Client: Which surface of the target does my antibody Fv cover? The target is the excreted virulence factor EspC from Nocardia: MGISIAVQNQIHELVRSFHGPVATTLAEMALEAPTGTMLGGIHAYADTMFNSYQLTLLLDELSKTVTRNEREDEVVHVLREAARDAIDRHGYLWFSGD

The starting binder is: VH: EVQLVESGGGLVQPKGSLKLSCAASGFTRPAPYMNWVRQAPGKGLEWVARIFNYMGRYVTYYADSVKDRFTISRDDSQSMLYLQMNNLKTEDTAMYYCVRDHFKYWGQGTSVTVSS VL: DIQMTQSPASLSASVGETVTITCRASGNIYSALAWFQQKQGKSPQLLVYNADTLQDGVPSRFSGSGSGTQYSLKINSLQPEDFGSYYCQHDFEDPVTFGGGTKLEIK

This is the structural model for those sequences.
């Protein structure tokens, strides 16, 4: 199980969603992330939404994040691309935990 | 036991219409994703359409080859998936499969033939 | 859109041989790759998902590997029941696409 990532536009319509192993790895990273980080604010067992301002904070955090392996690198890359897409649309990222 | 059963296939003339149905049984909850996949005689698999239930809204995606001619829909209260096919072309001749749960479960297919 | 290029299109092999089928994606699919087997007259069956995870009930002579844009399905010690068609498929993002298929025939 994992945390799926959805890009929403300004009126919360689904634009893109991402599946596969990145969702599993994101869930692991979120559960292990320190309290108070943007990554740690993504709930593994519930839904989480970040608006464009929160996504600018997430992008800054990810630029300083040291990953442990290739799977985590892939998650960071996908998250950065999804966050940029959402910001460009004045939209949101929606995270669905399981 | 889980089961997917397609129906509604048949012979239809070009520019005609046809509606396919898929009945799901034995599943304990509605799938988040449902798909139609087709296979022309002697050819490979081609994804056709997907419908995703996103927070009570249905989001749909289509292959370019069928966009604006086909409409995927679902009725979760009756465990049904549908494919409305309009302006049919000979290229649409294929076996049509109902597929759910990230392509784990496939029906037996229903055959569509578009011919004069 | 991400396209899948599968090779070879056909392959002849003898029982007991080891074969490899490859699939290349036009963009990174982050291991969101599946392999399907289709025997003549039957619906496709899932063999491998997430590039390297065997579906329950699939014999261990099947294995998947790869990352990024290049993926492979390997079948060790071919058995008579392994002949048929094989398809790769990505499900990283929409639209989903399949490879063109590989027909595996007995030599």
């Amino acid at each position: 199980m994992g945390i799926s990532i959805a890009v929403q536009n300004q009126i919360h319509e689904l634009v893109r969603s991402f599946h596969g192993p990145v969702a599993t790895t994101l869930a692991e990273m979120a559960l292990e992330a320190p309290t108070g980080t943007m990554l740690g604010g993504i709930h593994a067992y519930a839904d989480t939404m970040f608006n464009s301002y929160q996504l600018t904070l997430l992008l800054d955090e990810l630029s300083k994040t040291v990953t442990r392996n290739e799977r985590e690198d892939e998650v960071v890359h996908v998250l950065r691309e999804a966050a940029r897409d959402a910001i460009d649309r004045h939209g949101y990222l929606w995270f669905s935990g399981d | 036991e889980v089961q997917l059963v397609e129906s509604g296939g048949g012979l239809v003339q070009p520019k005609g219409s046809l509606k396919l149905s898929c009945a799901a049984s034995g599943f304990t909850r509605p799938a988040p994703y449902m798909n139609w996949v087709r296979q022309a005689p002697g050819k490979g698999l081609e994804w056709v359409a997907r419908i995703f239930n996103y927070m009570g809204r249905y989001v749909t995606y289509y292959a370019d080859s069928v966009k604006d001619r086909f409409t995927i829909s679902r009725d979760d209260s009756q465990s049904m998936l549908y494919l409305q096919m309009n302006n049919l072309k000979t290229e649409d001749t294929a076996m049509y499969y109902c597929v759910r749960d990230h392509f784990k479960y496939w029906g037996q297919g229903t055959s569509v033939t578009v011919s004069s | 859109d991400i396209q899948m290029t599968q090779s070879p299109a056909s392959l002849s092999a003898s029982v007991g041989e080891t074969v490899t089928i490859t699939c290349r994606a036009s963009g990174n699919i982050y291991s969101a790759l599946a392999w399907f087997q289709q025997k003549q007259g039957k619906s496709p069956q899932l063999l491998v998902y997430n590039a390297d995870t065997l579906q329950d009930g699939v014999p261990s002579r099947f294995s998947g590997s790869g990352s990024g844009t290049q993926y492979s399905l390997k079948i060790n010690s071919l058995q008579p029941e392994d002949f048929g068609s094989y398809y790769c498929q990505h499900d990283f993002e929409d639209p989903v696409t399949f490879g063109g298929g590989t027909k595996l025939e007995i030599k």

Consultant: It covers a stretch of strand and loop around His19, plus neighboring helices. The structures and binding effects here are all computed, not measured. Numbering is sequential along each chain; H: and L: mark the binder's heavy and light chains, and unprefixed residues are the target's.

H:Tyr33 and L:Phe92 meet His19, L:Glu93 pairs with Arg16, and L:Tyr30 lies against Val22, Glu74, His77 and Val78. The second heavy-chain loop covers Gln8, Leu14 and Trp94. Each trial is compared with the baseline, the best design so far.

Client: L:Asp94 only grazes Ser17. Any binding penalty from glutamate in its place?

Consultant: None; the prediction is a bonus, and this becomes the baseline. Glutamate hydrogen-bonds to Ser17 and His19, probably because its extra carbon brings the carboxylate within reach.

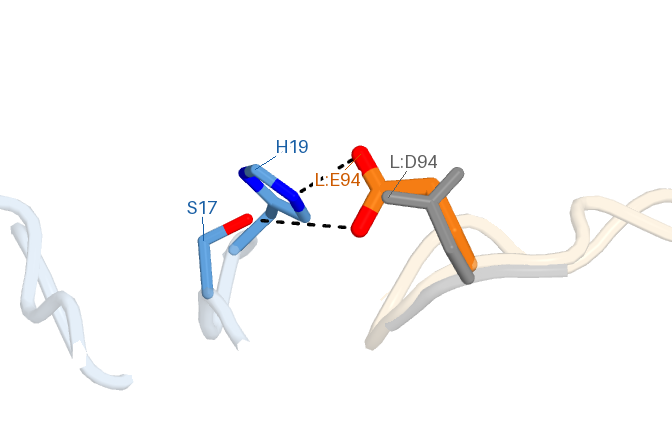
Glutamate in place of L:Asp94 beside Ser17 and His19, with the old side chain gray, the new one orange and target residues blue. The close-ups each come from a single predicted structure, whose polar contacts are dashed; the discussion ignores those that don't recur across predictions.

Client: L:Asp91 brushes His19 and Gly20. True or false: threonine in its place would favor binding.

Consultant: False; it is predicted to disfavor binding, so aspartate stays. Threonine brushes only His19, and such faint contacts hardly explain the loss.

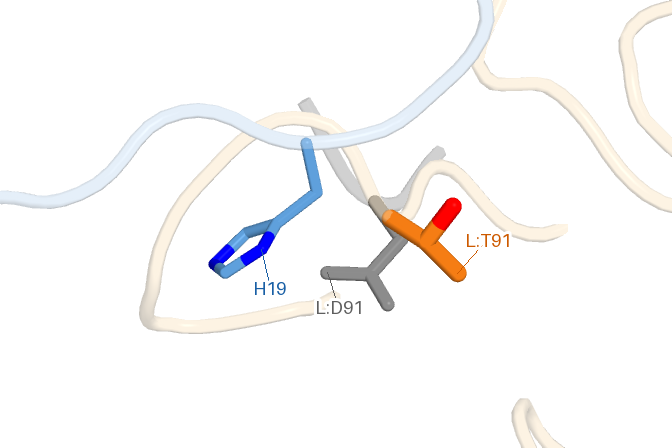
Threonine in place of L:Asp91, near His19.

Client: L:Ser31 hydrogen-bonds to Arg71. True or false: arginine in its place would cost some binding.

Consultant: False; it gains predicted binding and joins the baseline. Arginine rests against Pro21 and Arg71 and forms a salt bridge with Glu74. Those gains apparently outweigh having Arg71's positive charge close by.

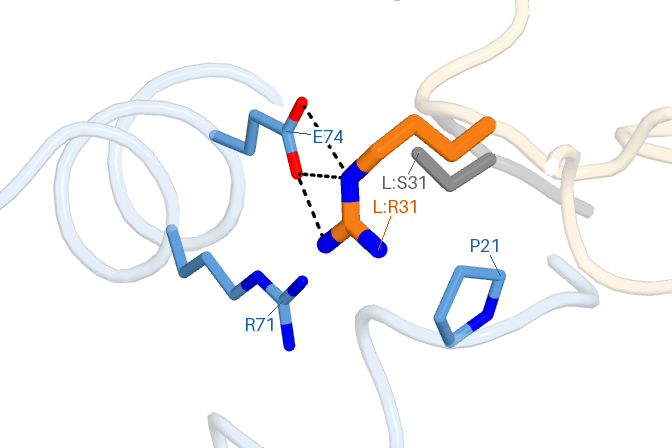
Arginine in place of L:Ser31, with Pro21, Arg71 and Glu74.

Client: L:Phe92 nestles against Phe18 and Val78, and its backbone hydrogen-bonds to that of His19. Is tyrosine in its place an upgrade?

Consultant: No, it's a large predicted downgrade, and phenylalanine stays. Tyrosine keeps the same contacts, so they don't explain it. A hydroxyl may be costly to accommodate beside these nonpolar side chains.

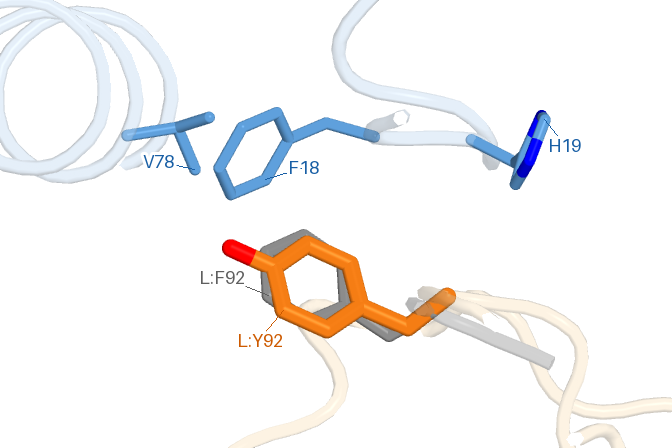
Tyrosine in place of L:Phe92, with Phe18, His19 and Val78.

Client: H:Tyr54 touches Ala6, Leu14 and Trp94 and hydrogen-bonds to Gln8. L:Ala32 skims His19, Gly20 and Pro21, and L:Asn50 rests on Pro21. How would the binder fare with valine in place of H:Tyr54, isoleucine in place of L:Ala32 and tryptophan in place of L:Asn50?

Consultant: Likely far worse than the baseline, which stands. No reliable binding arrangement emerges. The larger light-chain residues might crowd the region around Pro21, but no single mutation can be blamed.

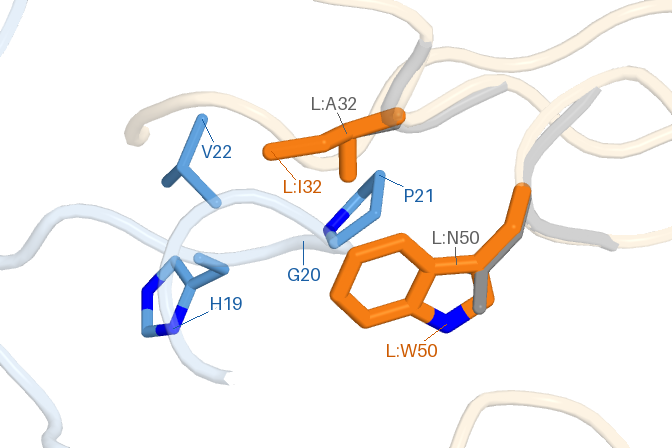
Tryptophan in place of L:Asn50 and isoleucine in place of L:Ala32, overlaid on the earlier pose beside His19, Gly20, Pro21 and Val22.

Client: L:Arg31 touches Pro21 and Arg71 and pairs with Glu74. Any penalty from glutamate in its place?

Consultant: Yes, a predicted penalty, so arginine stays. The packing and salt bridge vanish, and glutamate sits near Glu74's negative charge. That suggests Glu74 matters more to this position than Arg71 does.

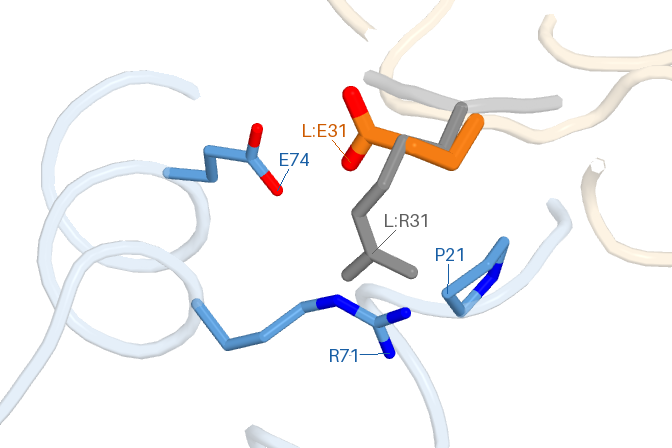
Glutamate in place of L:Arg31, with Pro21, Arg71 and Glu74.

Client: L:Glu94 hydrogen-bonds to His19. True or false: leucine in its place would favor binding.

Consultant: False; it would strongly disfavor predicted binding, so glutamate stays. Leucine makes no lasting contact, and H:Val59 loses Leu14. The position seems to need a polar tip as well as reach.

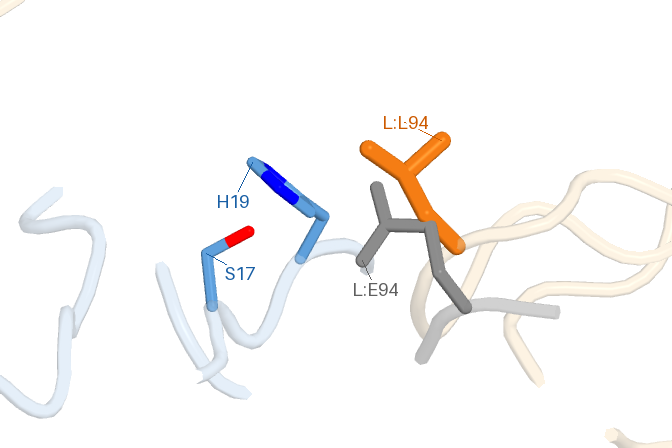
Leucine in place of L:Glu94, with Ser17 and His19.

Client: H:Tyr54 contacts Ala6, Gln8, Leu14 and Trp94, while H:Arg57 and H:Lys104 have no steady partner. True or false: serine in place of H:Tyr54, lysine in place of H:Arg57 and aspartate in place of H:Lys104 would cost some binding.

Consultant: False; predicted binding improves, and all three enter the baseline. H:Lys57 hydrogen-bonds to the backbone of His12, while the serine and aspartate make no stable contact. H:Phe52 gains His19 and H:Met55 loses Trp94. The credit can't be divided, but the tyrosine's contacts appear dispensable in this combination.

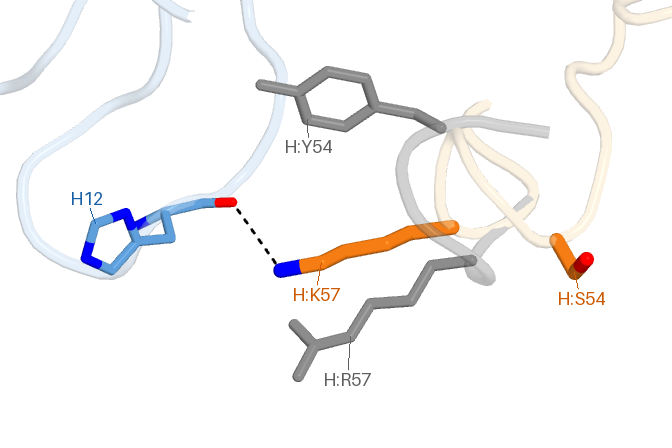
Serine in place of H:Tyr54 and lysine in place of H:Arg57, with His12 and the old binder overlaid on the new pose.

Client: L:Phe92 still meets Phe18, Val78 and the His19 backbone. On this baseline, is tyrosine in its place an upgrade?

Consultant: No, it's a predicted downgrade again and is dropped. Tyrosine keeps those contacts and adds a hydrogen bond to Glu81. That bond may not repay the cost of stripping water from the polar groups.

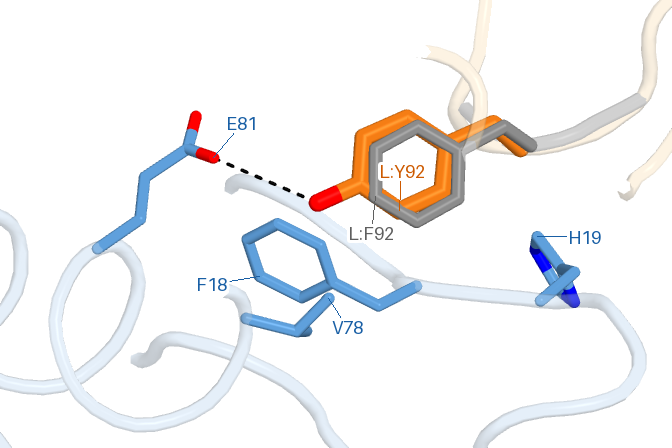
Tyrosine in place of L:Phe92, with Phe18, His19, Val78 and Glu81.

Client: H:Arg29 has no steady partner, H:Lys57 bonds to the His12 backbone, and L:Phe92 sits as before. How would the binder fare with phenylalanine in place of H:Arg29, arginine in place of H:Lys57 and tyrosine in place of L:Phe92?

Consultant: Likely far worse, so the baseline holds. The binder adopts a different pose: H:Arg57 pairs with Asp47, L:Tyr92 just grazes Gln54, and H:Phe29 finds no regular partner. The new salt bridge apparently can't replace the original contacts.

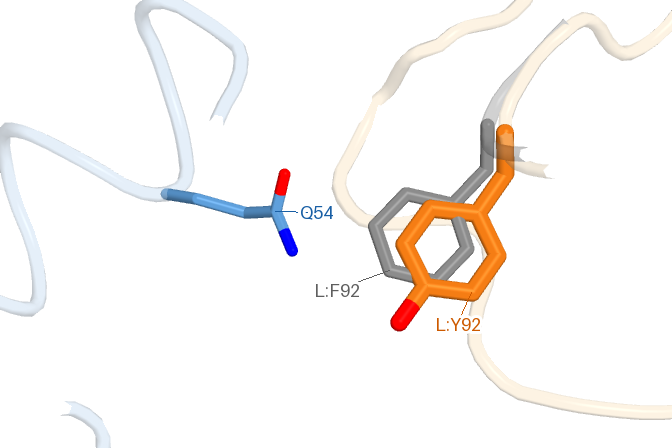
Tyrosine in place of L:Phe92 near Gln54, with the old binder overlaid on the new pose.

Client: L:Asn50 rests on Pro21. Any penalty from arginine in its place?

Consultant: Yes, a large predicted penalty, and asparagine stays. The complex has no dependable pose, so the reason is uncertain; a long, charged side chain may not fit against Pro21.

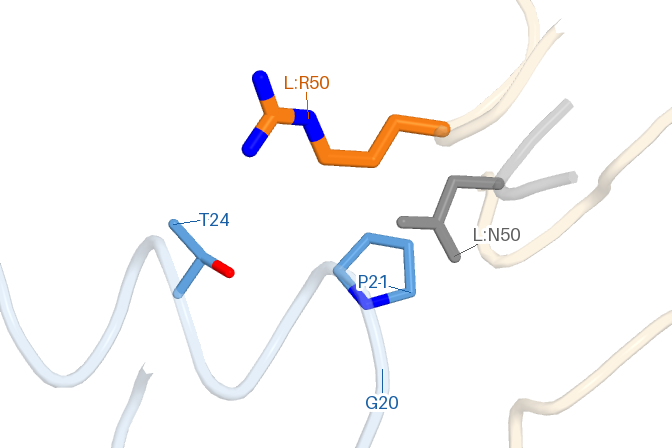
Arginine in place of L:Asn50, with Gly20, Pro21 and Thr24.

Client: H:Asn53 has no steady contact, H:Lys57 reaches His12, and L:Phe92 meets Phe18, His19 and Val78. True or false: lysine in place of H:Asn53, arginine in place of H:Lys57 and tyrosine in place of L:Phe92 would favor binding.

Consultant: False; predicted binding is about the same, and the baseline stays. Arginine keeps the His12 bond, tyrosine adds Glu81 to the old contacts, and H:Lys53 has no steady partner. Elsewhere, H:Met55 regains Trp94, H:Tyr61 bonds to Ser17 and L:Glu94 leans on His19, while H:Phe52 loses His19 and L:Tyr30 loses Val22. Since tyrosine alone hurts, the heavy-chain pair may be offsetting it.

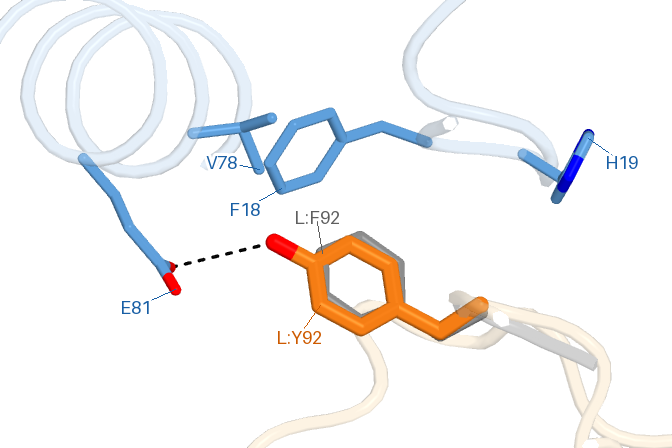
Tyrosine in place of L:Phe92, with Phe18, His19, Val78 and Glu81.

Client: L:Ala32 skims His19 through Pro21, L:Phe92 meets Phe18, His19 and Val78, and L:Glu94 bonds to Ser17 and His19. True or false: leucine in place of both L:Ala32 and L:Phe92, with proline in place of L:Glu94, would cost some binding.

Consultant: True, much predicted binding is lost, and the set is dropped. No convincing pose remains. Added bulk, a missing aromatic ring and a lost carboxylate all surround His19, and any could contribute.

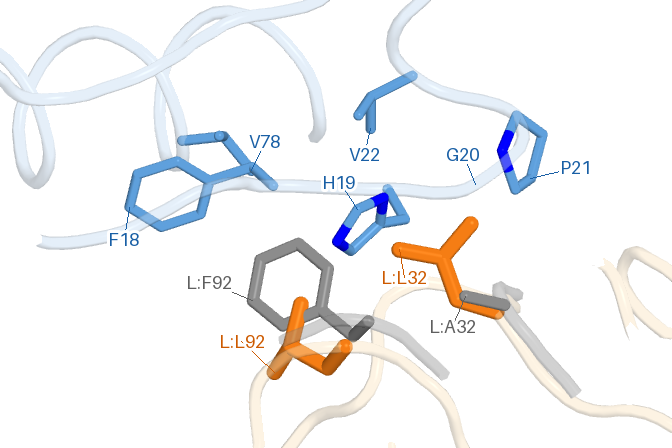
Leucine in place of L:Phe92 and L:Ala32, overlaid on the earlier pose with Phe18 through Val22 and Val78.

Client: H:Lys57 bonds to His12, L:Arg31 meets Pro21, Arg71 and Glu74, and L:Phe92 has its usual partners. Are isoleucine in place of H:Lys57, histidine in place of L:Arg31 and threonine in place of L:Phe92 an upgrade?

Consultant: No, a large predicted downgrade, so none is kept. Isoleucine loses His12. Histidine touches Pro21, Glu70 and Arg71 and hydrogen-bonds to Arg71 and Glu74, but makes no salt bridge. Threonine keeps only the backbone bond, probably being too small to reach Phe18 and Val78. H:Tyr61 gains Leu14, while H:Val59 loses it and H:Phe52 loses His19. The blame can't be apportioned.

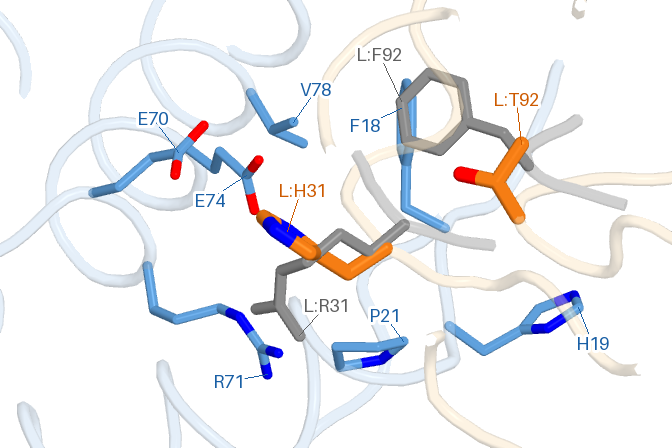
Histidine in place of L:Arg31 and threonine in place of L:Phe92, with Phe18, His19, Pro21, Glu70, Arg71, Glu74 and Val78.

Client: H:Arg29 and H:Asn53 lack steady contacts, and H:Lys57 bonds to His12. How would the binder fare with phenylalanine in place of H:Arg29, lysine in place of H:Asn53 and arginine in place of H:Lys57?

Consultant: Likely better, and this becomes the baseline. Arginine merely brushes His12, and the other two have no steady partner. H:Met55 regains Trp94 and H:Tyr61 bonds to Ser17, though H:Phe52 loses His19. The benefit seems indirect, perhaps through loop positioning, and belongs to the set.

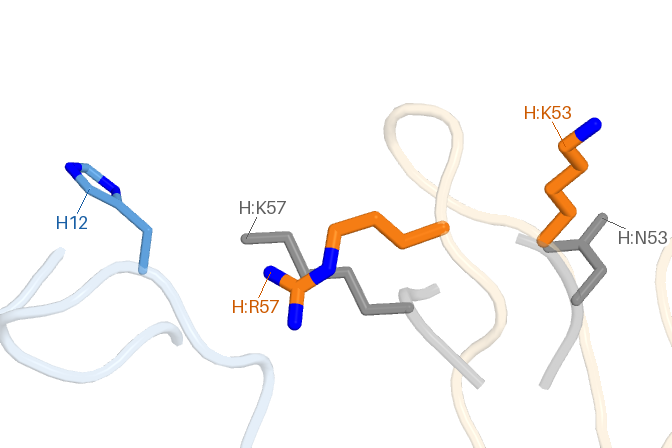
Arginine in place of H:Lys57 and lysine in place of H:Asn53, with His12.

Client: H:Met55 lies on Trp94, L:Arg31 meets Pro21, Arg71 and Glu74, and L:Phe92 meets Phe18, His19 and Val78. Any penalty from tryptophan in place of H:Met55, tyrosine in place of L:Arg31 and threonine in place of L:Phe92?

Consultant: Yes, a heavy predicted penalty, and the baseline stands. No trustworthy pose appears. Giving up both the salt bridge and the phenylalanine ring is a plausible cause, though tryptophan's bulk could also matter.

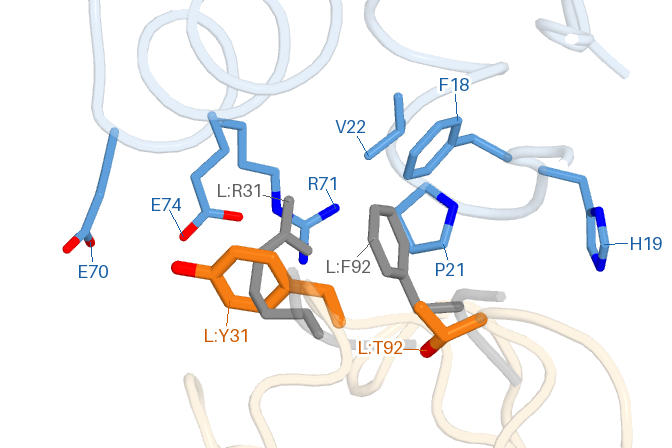
Tyrosine in place of L:Arg31 and threonine in place of L:Phe92, with Phe18, His19, Pro21, Val22, Glu70, Arg71 and Glu74.

Client: L:Tyr30 spans Val22, Glu74, His77 and Val78, L:Asn50 rests on Pro21, and L:Asp52 grazes Arg71. True or false: leucine in place of L:Tyr30, aspartate in place of L:Asn50 and glycine in place of L:Asp52 would favor binding.

Consultant: False; they strongly disfavor predicted binding and are dropped. Leucine reaches only Val22 and Glu74, aspartate keeps Pro21, and glycine loses contact. L:Glu94 gains a bond to Ser17, but L:Phe92 loses Val78. Poorer coverage of that helix may be responsible, though no mutation is isolated.

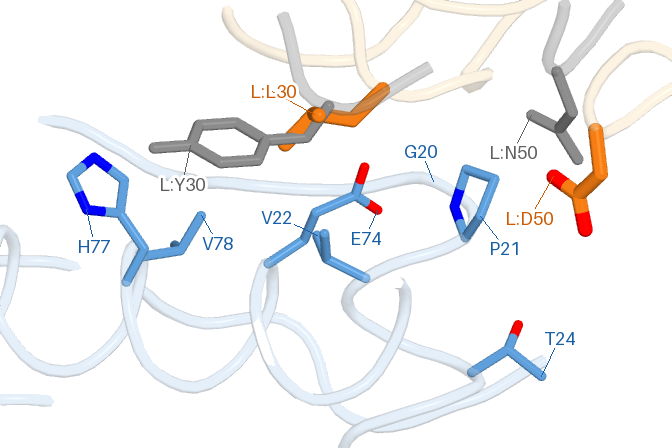
Leucine in place of L:Tyr30 and aspartate in place of L:Asn50, with Gly20, Pro21, Val22, Thr24, Glu74, His77 and Val78.

Client: H:Phe52 lies on Leu14, L:Arg31 meets Pro21, Arg71 and Glu74, and L:Glu94 touches and bonds to His19. True or false: tyrosine in place of H:Phe52, serine in place of L:Arg31 and aspartate in place of L:Glu94 would cost some binding.

Consultant: True, a great deal by prediction, so the baseline stays. Tyrosine loses Leu14, as does H:Val59. Serine only skims Pro21, and aspartate bonds to Ser17 rather than His19, while L:Tyr30 gains a bond to His77. Undoing two earlier gains probably contributes, leaving the tyrosine's share unknown.

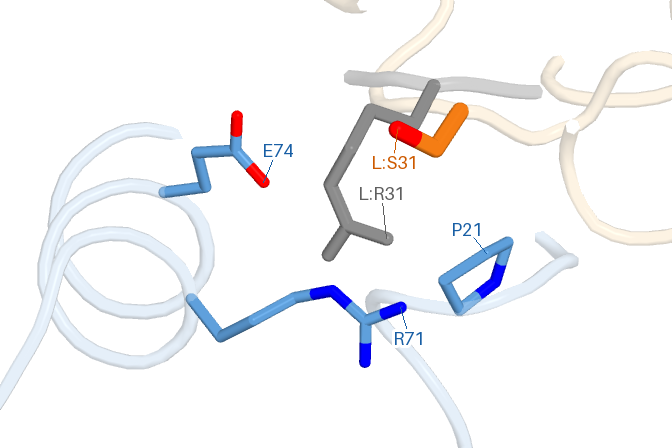
Serine in place of L:Arg31, with Pro21, Arg71 and Glu74.

Client: Which design is best overall?

Consultant: The one carrying H:Phe29, H:Lys53, H:Ser54, H:Asp104, L:Arg31 and L:Glu94, with H:Arg57 restored. It is predicted to bind far better than the start, with a confidently modelled interface. Its sequence is: VH: EVQLVESGGGLVQPKGSLKLSCAASGFTFPAPYMNWVRQAPGKGLEWVARIFKSMGRYVTYYADSVKDRFTISRDDSQSMLYLQMNNLKTEDTAMYYCVRDHFDYWGQGTSVTVSS VL: DIQMTQSPASLSASVGETVTITCRASGNIYRALAWFQQKQGKSPQLLVYNADTLQDGVPSRFSGSGSGTQYSLKINSLQPEDFGSYYCQHDFEEPVTFGGGTKLEIK

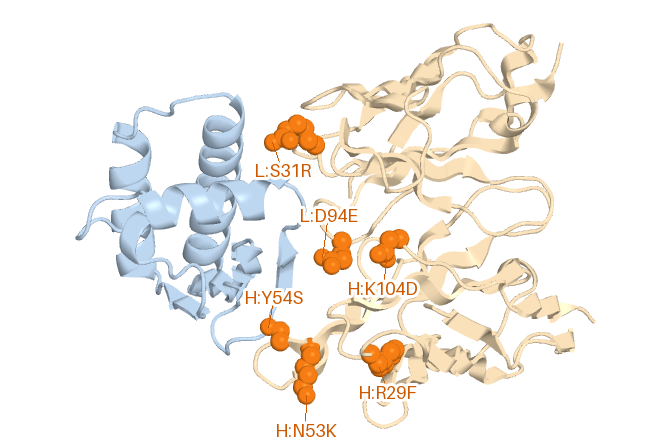
The final complex, with the target pale blue, the binder pale orange and side chains that differ from the start as orange spheres.

Client: What does this target want from a binder?

Consultant: The predictions favor a long, polar L:Glu94 reaching His19, a positive L:Arg31 pairing with Glu74, and a plain aromatic L:Phe92 against Phe18 and Val78. They also support keeping L:Asp91 and a compact L:Asn50 at Pro21. Broad coverage of the helices by L:Tyr30 and a small L:Ala32 look useful, though that evidence comes from combined mutations.

H:Phe52, H:Val59 and H:Met55 supply nonpolar contact with Leu14 and Trp94, and H:Tyr61 bonds to Ser17. H:Tyr33 on His19 and L:Glu93 opposite Arg16 complete the interface but are never varied.

The predictions disfavor an acid in place of L:Arg31, leucine in place of L:Glu94, arginine in place of L:Asn50, and tyrosine in place of L:Phe92, even when it adds a hydrogen bond.